# Side-chain substitutions in a nanobody against a Pseudomonas Rap1a domain

A methionine with a flexible, sulfur-containing side chain marks the site considered here, on a Rap1a immunity protein domain-containing protein from Pseudomonas. It sits on a helical segment, in a surface that mixes hydrophobic side chains with polar groups. The binder is a nanobody of 117 residues. All structures and outcomes described here are computed predictions, and none comes from an experiment.

Target sequence: MKAWIGATAIIGTLASGSAMALDGNGLLSSCQTTIKYSEGDKNVSAFDVGQCTGMVDGVEGAILVLNDSVTSNMKTCYPVAGTTNIQKARIVVKYLQEHPDQLHLPASMLTVIAYMGAFPCKK

Starting nanobody sequence: QVQLVESGGGLVQAGGSLRLSCAASGIYFILGTLAWYRQDPGKQRALVARIYLRGDIDYDDSVKGRFTISRDNAKNTVHLQMNSLKPEDTAVYYCNAFNDLSVQNYWGQGTQVTVSS

Residues are numbered sequentially along each chain, without an antibody numbering scheme. In the starting model, the nanobody's CDR1 loop lies against target Leu105, Pro106, Met109 and Ile113. CDR2 and CDR3 both meet the methionine, Met74. Each variant carries one substitution in the nanobody and is compared with the parent sequence, meaning the best design up to that point.

## Tyrosine 28 to phenylalanine

When tyrosine 28 in CDR1 is changed to phenylalanine, the modelled interface deteriorates. Tyr28 rests against target Leu105, Pro106 and Met109, whereas the variant cannot be placed reliably on the target. Only the hydroxyl is removed, which suggests that it matters, although no hydrogen bond to the target accounts for this.

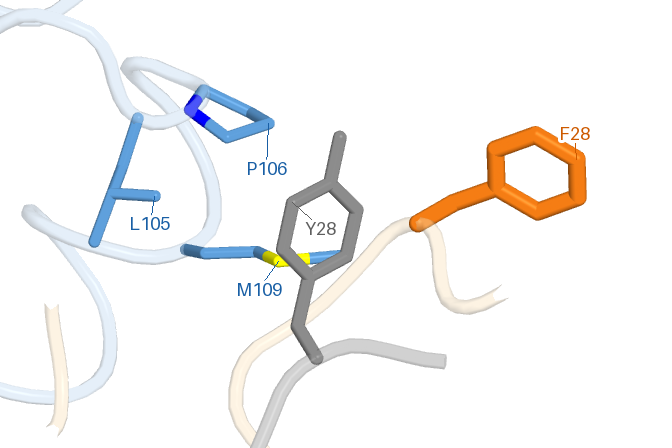
Tyrosine 28 to phenylalanine, overlaid on the parent's pose near Leu105, Pro106 and Met109, with the old side chain gray, the new one orange and target residues blue. Dashes in these pictures mark polar contacts in a single prediction; some don't hold up in repeat predictions, and the text doesn't count them.

## Leucine 53 to proline

Changing leucine 53 in CDR2 to proline improves the modelled interface. Leucine touches target Met74 and Met116, and proline keeps only Met74. Elsewhere, nanobody Ile30 gains contact with target Leu105, Leu31 with Val112 and Tyr52 with Asn73, while Phe98 leaves Thr71. Proline restricts the backbone and may settle the loops into a better fit. Pro53 enters the parent sequence.

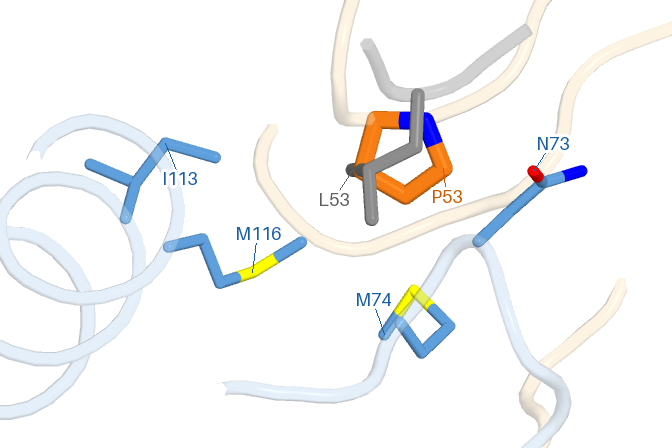
Leucine 53 to proline, with target Asn73, Met74, Ile113 and Met116.

## Tyrosine 52 to arginine

With tyrosine 52 in CDR2 changed to arginine, the modelled interface deteriorates sharply. The tyrosine lies against target Asn73, but the variant has no dependable binding position. A flexible, charged chain is probably a poor replacement for a flat ring here.

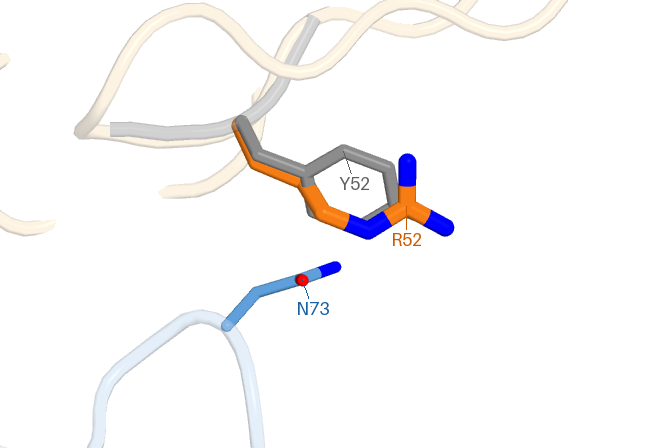
Tyrosine 52 to arginine, overlaid on the parent's pose beside target Asn73.

## Aspartate 100 to glutamate

Substitution of aspartate 100 in CDR3 to glutamate improves the modelled interface. Both residues touch target Met74 and hydrogen-bond to the side chain and backbone of Thr71. Glutamate also fits against Val70 and Thr71, while Ala74 in the nanobody framework loses contact with target Gln102. The extra methylene may let the carboxylate reach its partners more comfortably. Glu100 is carried forward.

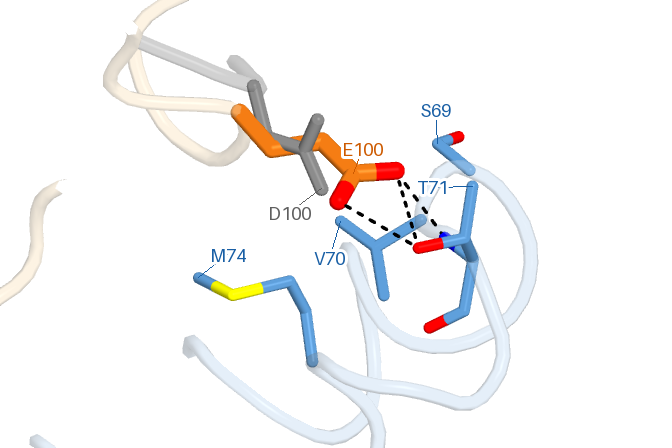
Aspartate 100 to glutamate, with target Ser69, Val70, Thr71 and Met74.

## Valine 103 to lysine

Changing valine 103 in CDR3 to lysine leaves the modelled interface about level. Valine has no persistent contact with the target, while lysine reaches the backbone of target Ser69 and forms a hydrogen bond. Such a peripheral bond may barely repay the cost of displacing water and fixing a long side chain. The parent keeps valine.

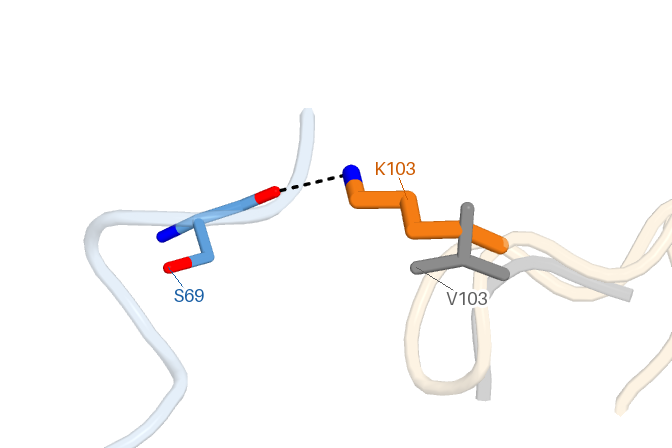
Valine 103 to lysine, with target Ser69.

## Tyrosine 28 to tryptophan

On changing tyrosine 28 to tryptophan, the modelled interface deteriorates. The larger ring preserves the contacts with target Leu105, Pro106 and Met109 and adds His104, so lost contact is not the explanation. Together with the phenylalanine result, this suggests that an aromatic ring alone is not sufficient.

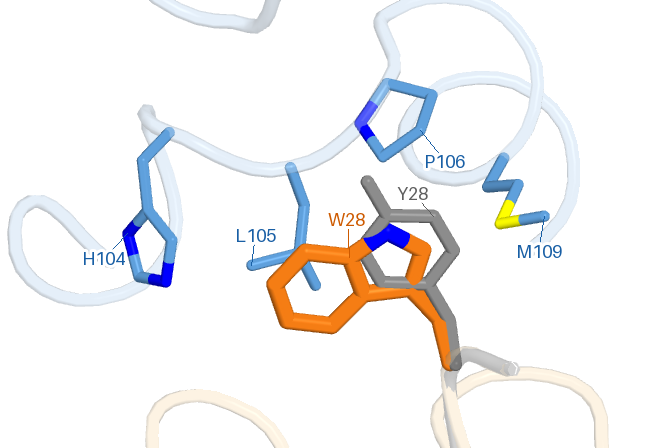
Tyrosine 28 to tryptophan, with target His104, Leu105, Pro106 and Met109.

## Arginine 54 to tryptophan

The change of arginine 54 in CDR2 to tryptophan brings a steep deterioration of the modelled interface. Arginine hydrogen-bonds to the backbone of target Asn73, Lys75 and Met116 and also lies against Met116. The variant finds no convincing placement, plausibly because a rigid indole cannot reproduce the spread of donors that a guanidinium group offers to backbone carbonyls.

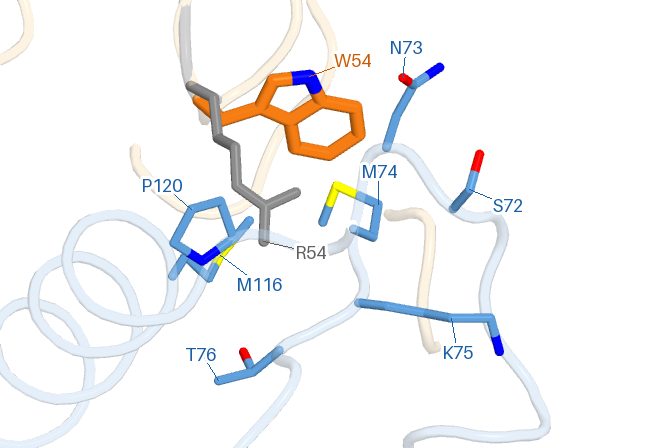
Arginine 54 to tryptophan, overlaid on the parent's pose among target residues including Asn73, Lys75 and Met116.

## Leucine 101 to phenylalanine

When leucine 101 in CDR3 is changed to phenylalanine, the modelled interface improves. Leucine touches only target Met74, whereas the ring also reaches Leu66, Val70 and Val112. Nanobody Arg54 gains contact with target Pro120 as well. Phenylalanine appears to fill a hydrophobic recess that leucine leaves partly empty, and it joins the parent sequence.

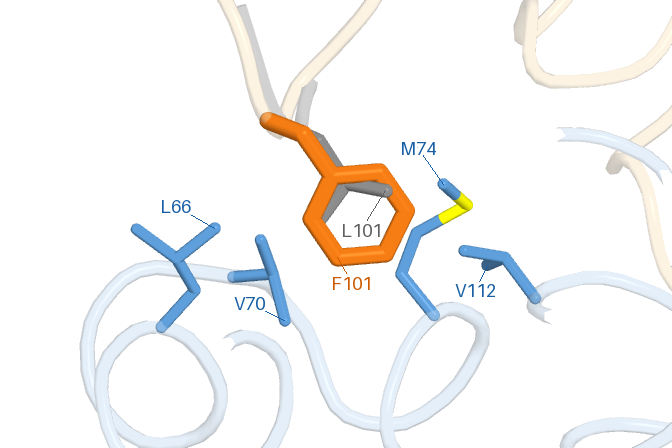
Leucine 101 to phenylalanine, with target Leu66, Val70, Met74 and Val112.

## Tyrosine 52 to glutamine

Changing tyrosine 52 to glutamine makes the modelled interface deteriorate severely. Glutamine still touches target Asn73, but nanobody Ile30 loses contact with target Ile113. Since arginine also fares badly, the ring may support the arrangement of neighbouring loops in a way that flexible polar chains cannot.

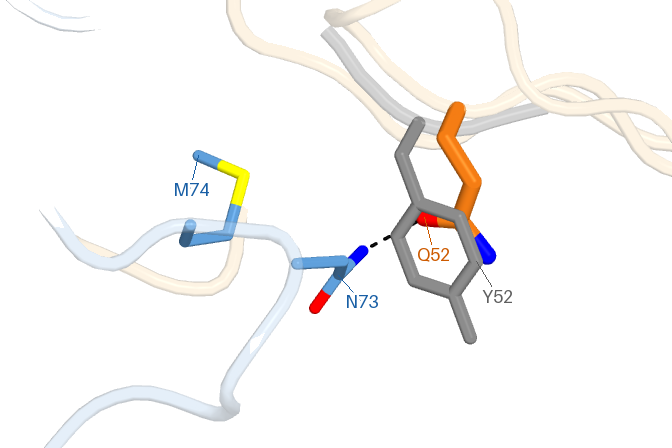
Tyrosine 52 to glutamine, with target Asn73 and Met74.

## Isoleucine 30 to asparagine

With isoleucine 30 in CDR1 changed to asparagine, the modelled interface deteriorates greatly. In the parent, Ile30 nestles among target Leu105, Met109 and Ile113, while the variant yields no trustworthy complex. An amide would probably give up its water here without finding hydrogen-bond partners among these nonpolar side chains.

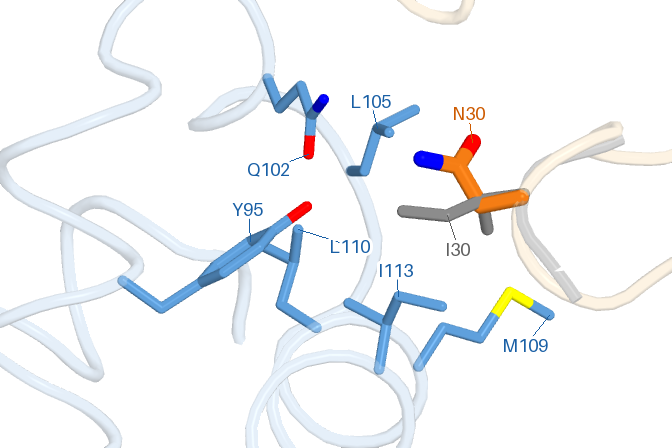
Isoleucine 30 to asparagine, overlaid on the parent's pose among target residues including Leu105, Met109 and Ile113.

## Glutamate 100 to aspartate

Changing glutamate 100 to aspartate causes the modelled interface to deteriorate. The hydrogen bonds to target Thr71 survive, as do the contacts with Val70 and Met74. Close packing against Thr71 is lost, however, and nanobody Arg54 leaves target Pro120. The longer acid again seems the better fit, and the parent retains it.

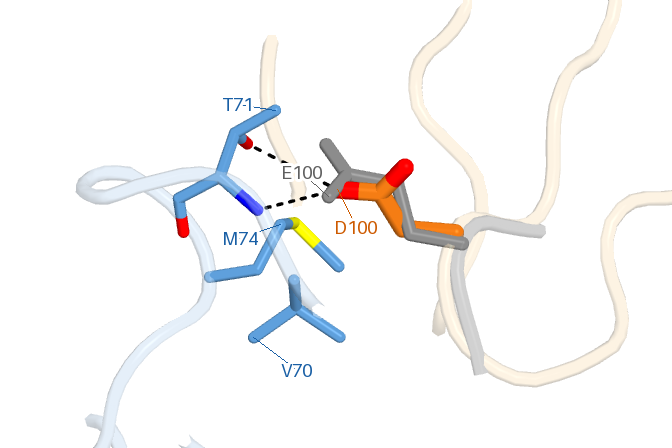
Glutamate 100 to aspartate, with target Val70, Thr71 and Met74.

## Serine 102 to threonine

After substitution of serine 102 in CDR3 to threonine, the modelled interface is essentially unchanged. Neither residue touches the target consistently, so the added methyl group presumably has nothing to engage. Serine stays in the parent.

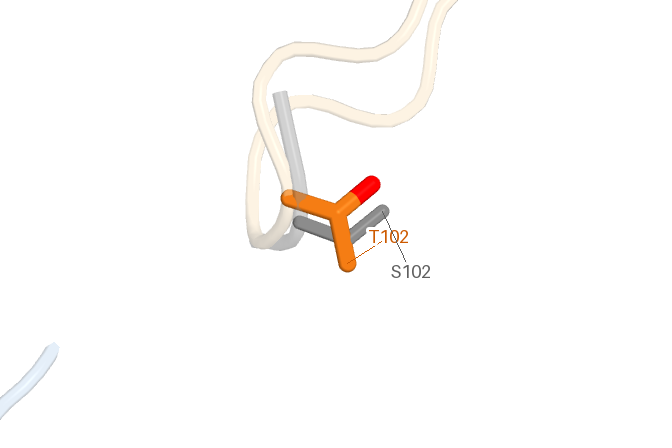
Serine 102 to threonine, with no target residue near enough to be drawn.

## Tyrosine 28 to leucine

Changing tyrosine 28 to leucine produces a major deterioration of the modelled interface. The tyrosine's contacts with target Leu105, Pro106 and Met109 give way to an uncertain placement of the whole nanobody. Leucine costs more than either aromatic replacement, suggesting that a flat ring matters and that tyrosine's particular size and polarity suit the site best.

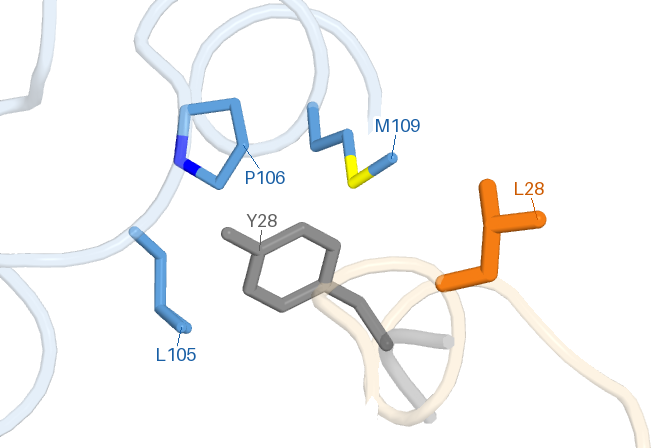
Tyrosine 28 to leucine, overlaid on the parent's pose near target Leu105, Pro106 and Met109.

## Isoleucine 30 to serine

When isoleucine 30 is changed to serine, the modelled interface deteriorates drastically. As with asparagine, no reliable binding arrangement emerges. Serine is both small and polar, so it probably leaves target Leu105, Met109 and Ile113 without the nonpolar cover that isoleucine provides.

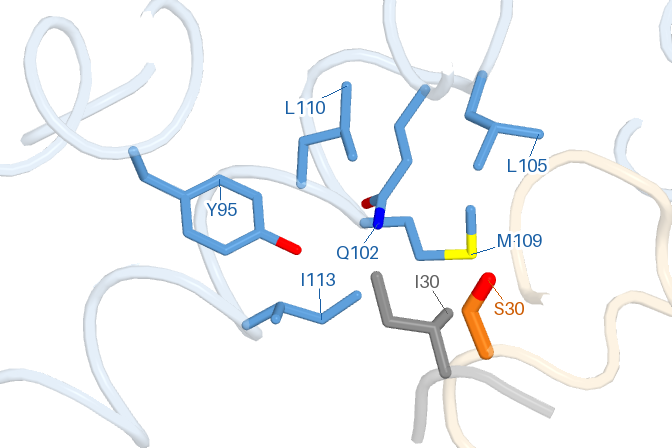
Isoleucine 30 to serine, with target residues including Leu105, Met109 and Ile113.

## Arginine 54 to tyrosine

Substitution of arginine 54 to tyrosine leads the modelled interface to deteriorate sharply. The parent's arginine bonds to the backbone of target Asn73, Lys75 and Met116 and rests against Met116 and Pro120, but the variant's position is unresolved. A phenolic hydroxyl seems no more able than an indole to replace this network.

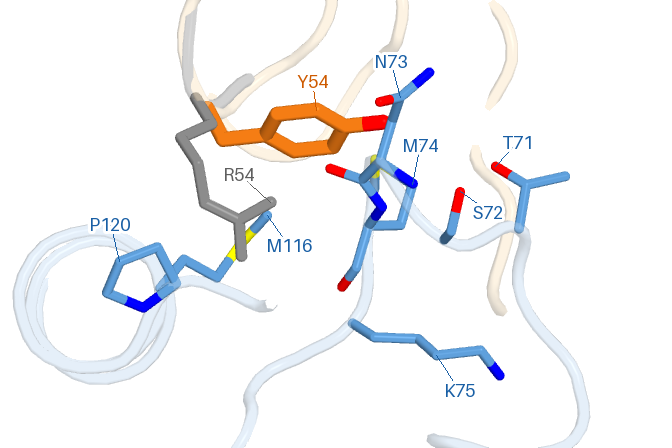
Arginine 54 to tyrosine, overlaid on the parent's pose among target residues including Asn73, Lys75, Met116 and Pro120.

## Isoleucine 30 to valine

For the change of isoleucine 30 to valine, the deterioration of the modelled interface is large. Valine keeps target Leu105 and Met109 but no longer reaches Ile113, and nanobody Phe101 loses target Val112. Valine is just one carbon smaller, so the position appears to need isoleucine's reach as well as its hydrophobicity.

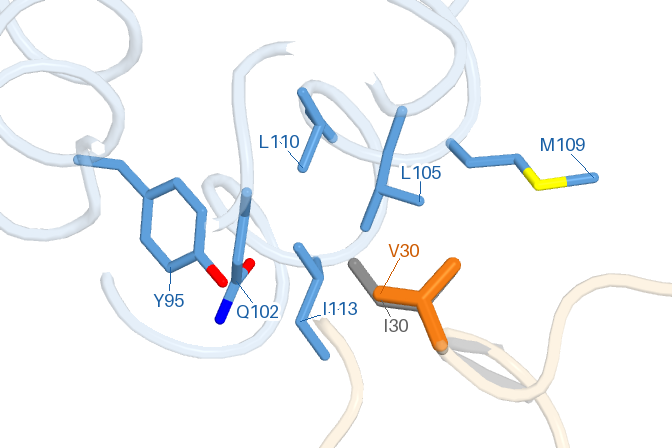
Isoleucine 30 to valine, with target residues including Leu105, Met109 and Ile113.

## Arginine 54 to glutamine

With arginine 54 changed to glutamine, the modelled interface deteriorates severely. Glutamine preserves the hydrogen bond to the backbone of target Asn73, but loses those to Lys75 and Met116, along with the packing against Met116 and Pro120. Taken with the aromatic variants, this points to a need for arginine's combination of length and donor groups, and perhaps its charge.

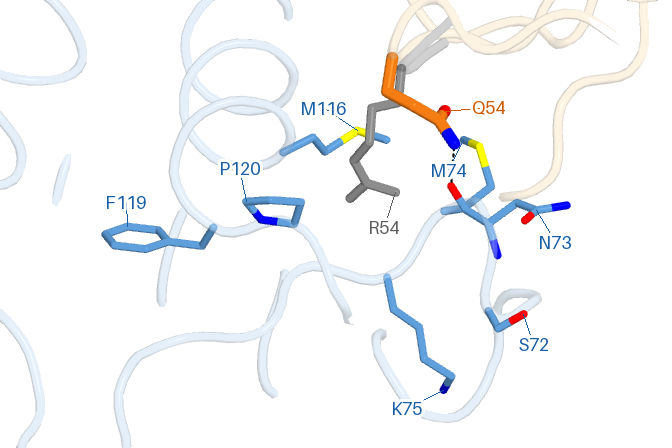
Arginine 54 to glutamine, with target residues including Asn73, Lys75, Met116 and Pro120.

## Threonine 33 to valine

Changing threonine 33 in CDR1 to valine improves the modelled interface. Threonine only grazes target Met74, whereas valine sits firmly against it. The residues are similar in shape, and exchanging a hydroxyl for a methyl probably gives the methionine a more suitable, nonpolar neighbour. Val33 becomes part of the parent sequence.

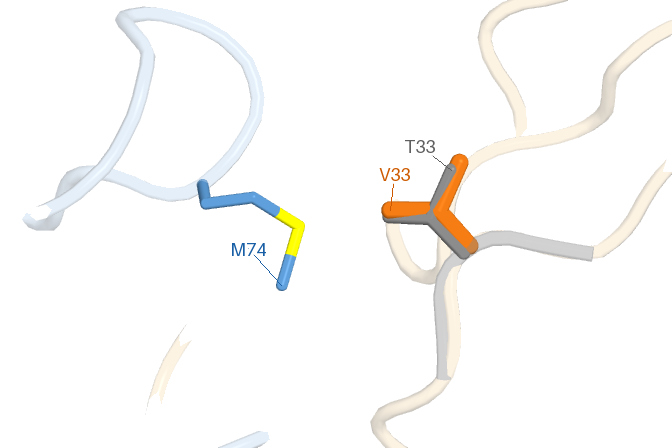
Threonine 33 to valine, with target Met74.

## Glutamate 100 to aspartate

When glutamate 100 is changed to aspartate in this parent, the modelled interface deteriorates. Aspartate keeps the hydrogen bonds to target Thr71 and the packing against Val70, Thr71 and Met74, so the contacts do not explain the result. The consistent preference for glutamate may reflect the geometry of these interactions, and Glu100 is retained.

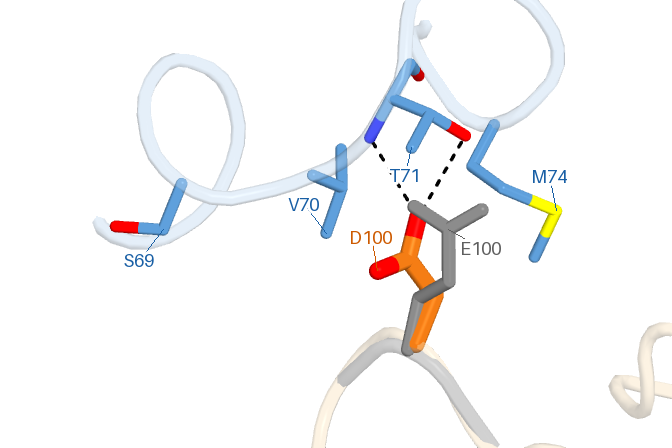
Glutamate 100 to aspartate, with target Ser69, Val70, Thr71 and Met74.

## The resulting design

The best design combines threonine 33 to valine, leucine 53 to proline, aspartate 100 to glutamate and leucine 101 to phenylalanine. Its modelled interface is greatly improved over the start and is predicted with confidence.

Final nanobody sequence: QVQLVESGGGLVQAGGSLRLSCAASGIYFILGVLAWYRQDPGKQRALVARIYPRGDIDYDDSVKGRFTISRDNAKNTVHLQMNSLKPEDTAVYYCNAFNEFSVQNYWGQGTQVTVSS

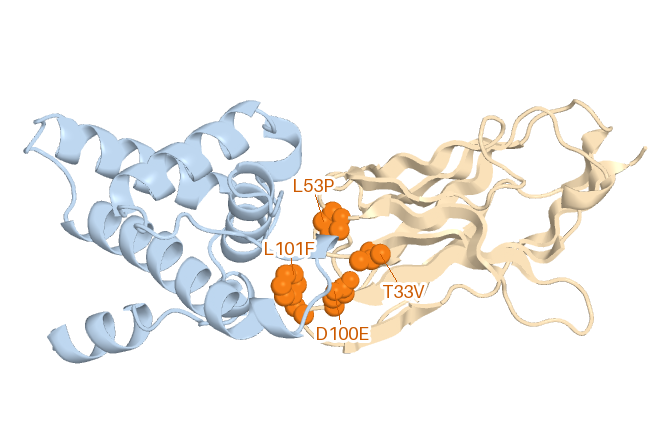
The final complex, with the target pale blue, the nanobody pale orange and the side chains that differ from the start as orange spheres.

## What the target wants from a binder

The predictions favor a close, largely nonpolar enclosure of target Met74, supplied by nanobody Val33, Pro53 and Phe101, whose ring also reaches target Leu66, Val70 and Val112. On the hydrophobic patch formed by target Leu105, Pro106, Met109 and Ile113, they favor tyrosine at position 28 and isoleucine at 30. Leu31 packs alongside, although no variant tests it.

The preferred polar contacts are specific. Position 54 calls for arginine, which spans the backbone of target Asn73, Lys75 and Met116. Position 100 does best with glutamate at target Thr71, and position 52 with a tyrosine ring against target Asn73.

The models argue against smaller or polar residues at 30, flexible polar chains at 52, aromatic or amide replacements at 54, and the shorter acid at 100. At 28, even other aromatic rings are disfavored. The substitutions tried at 102 and 103 offer no predicted gain, and an added contact helps little unless the side chain also fits its surroundings.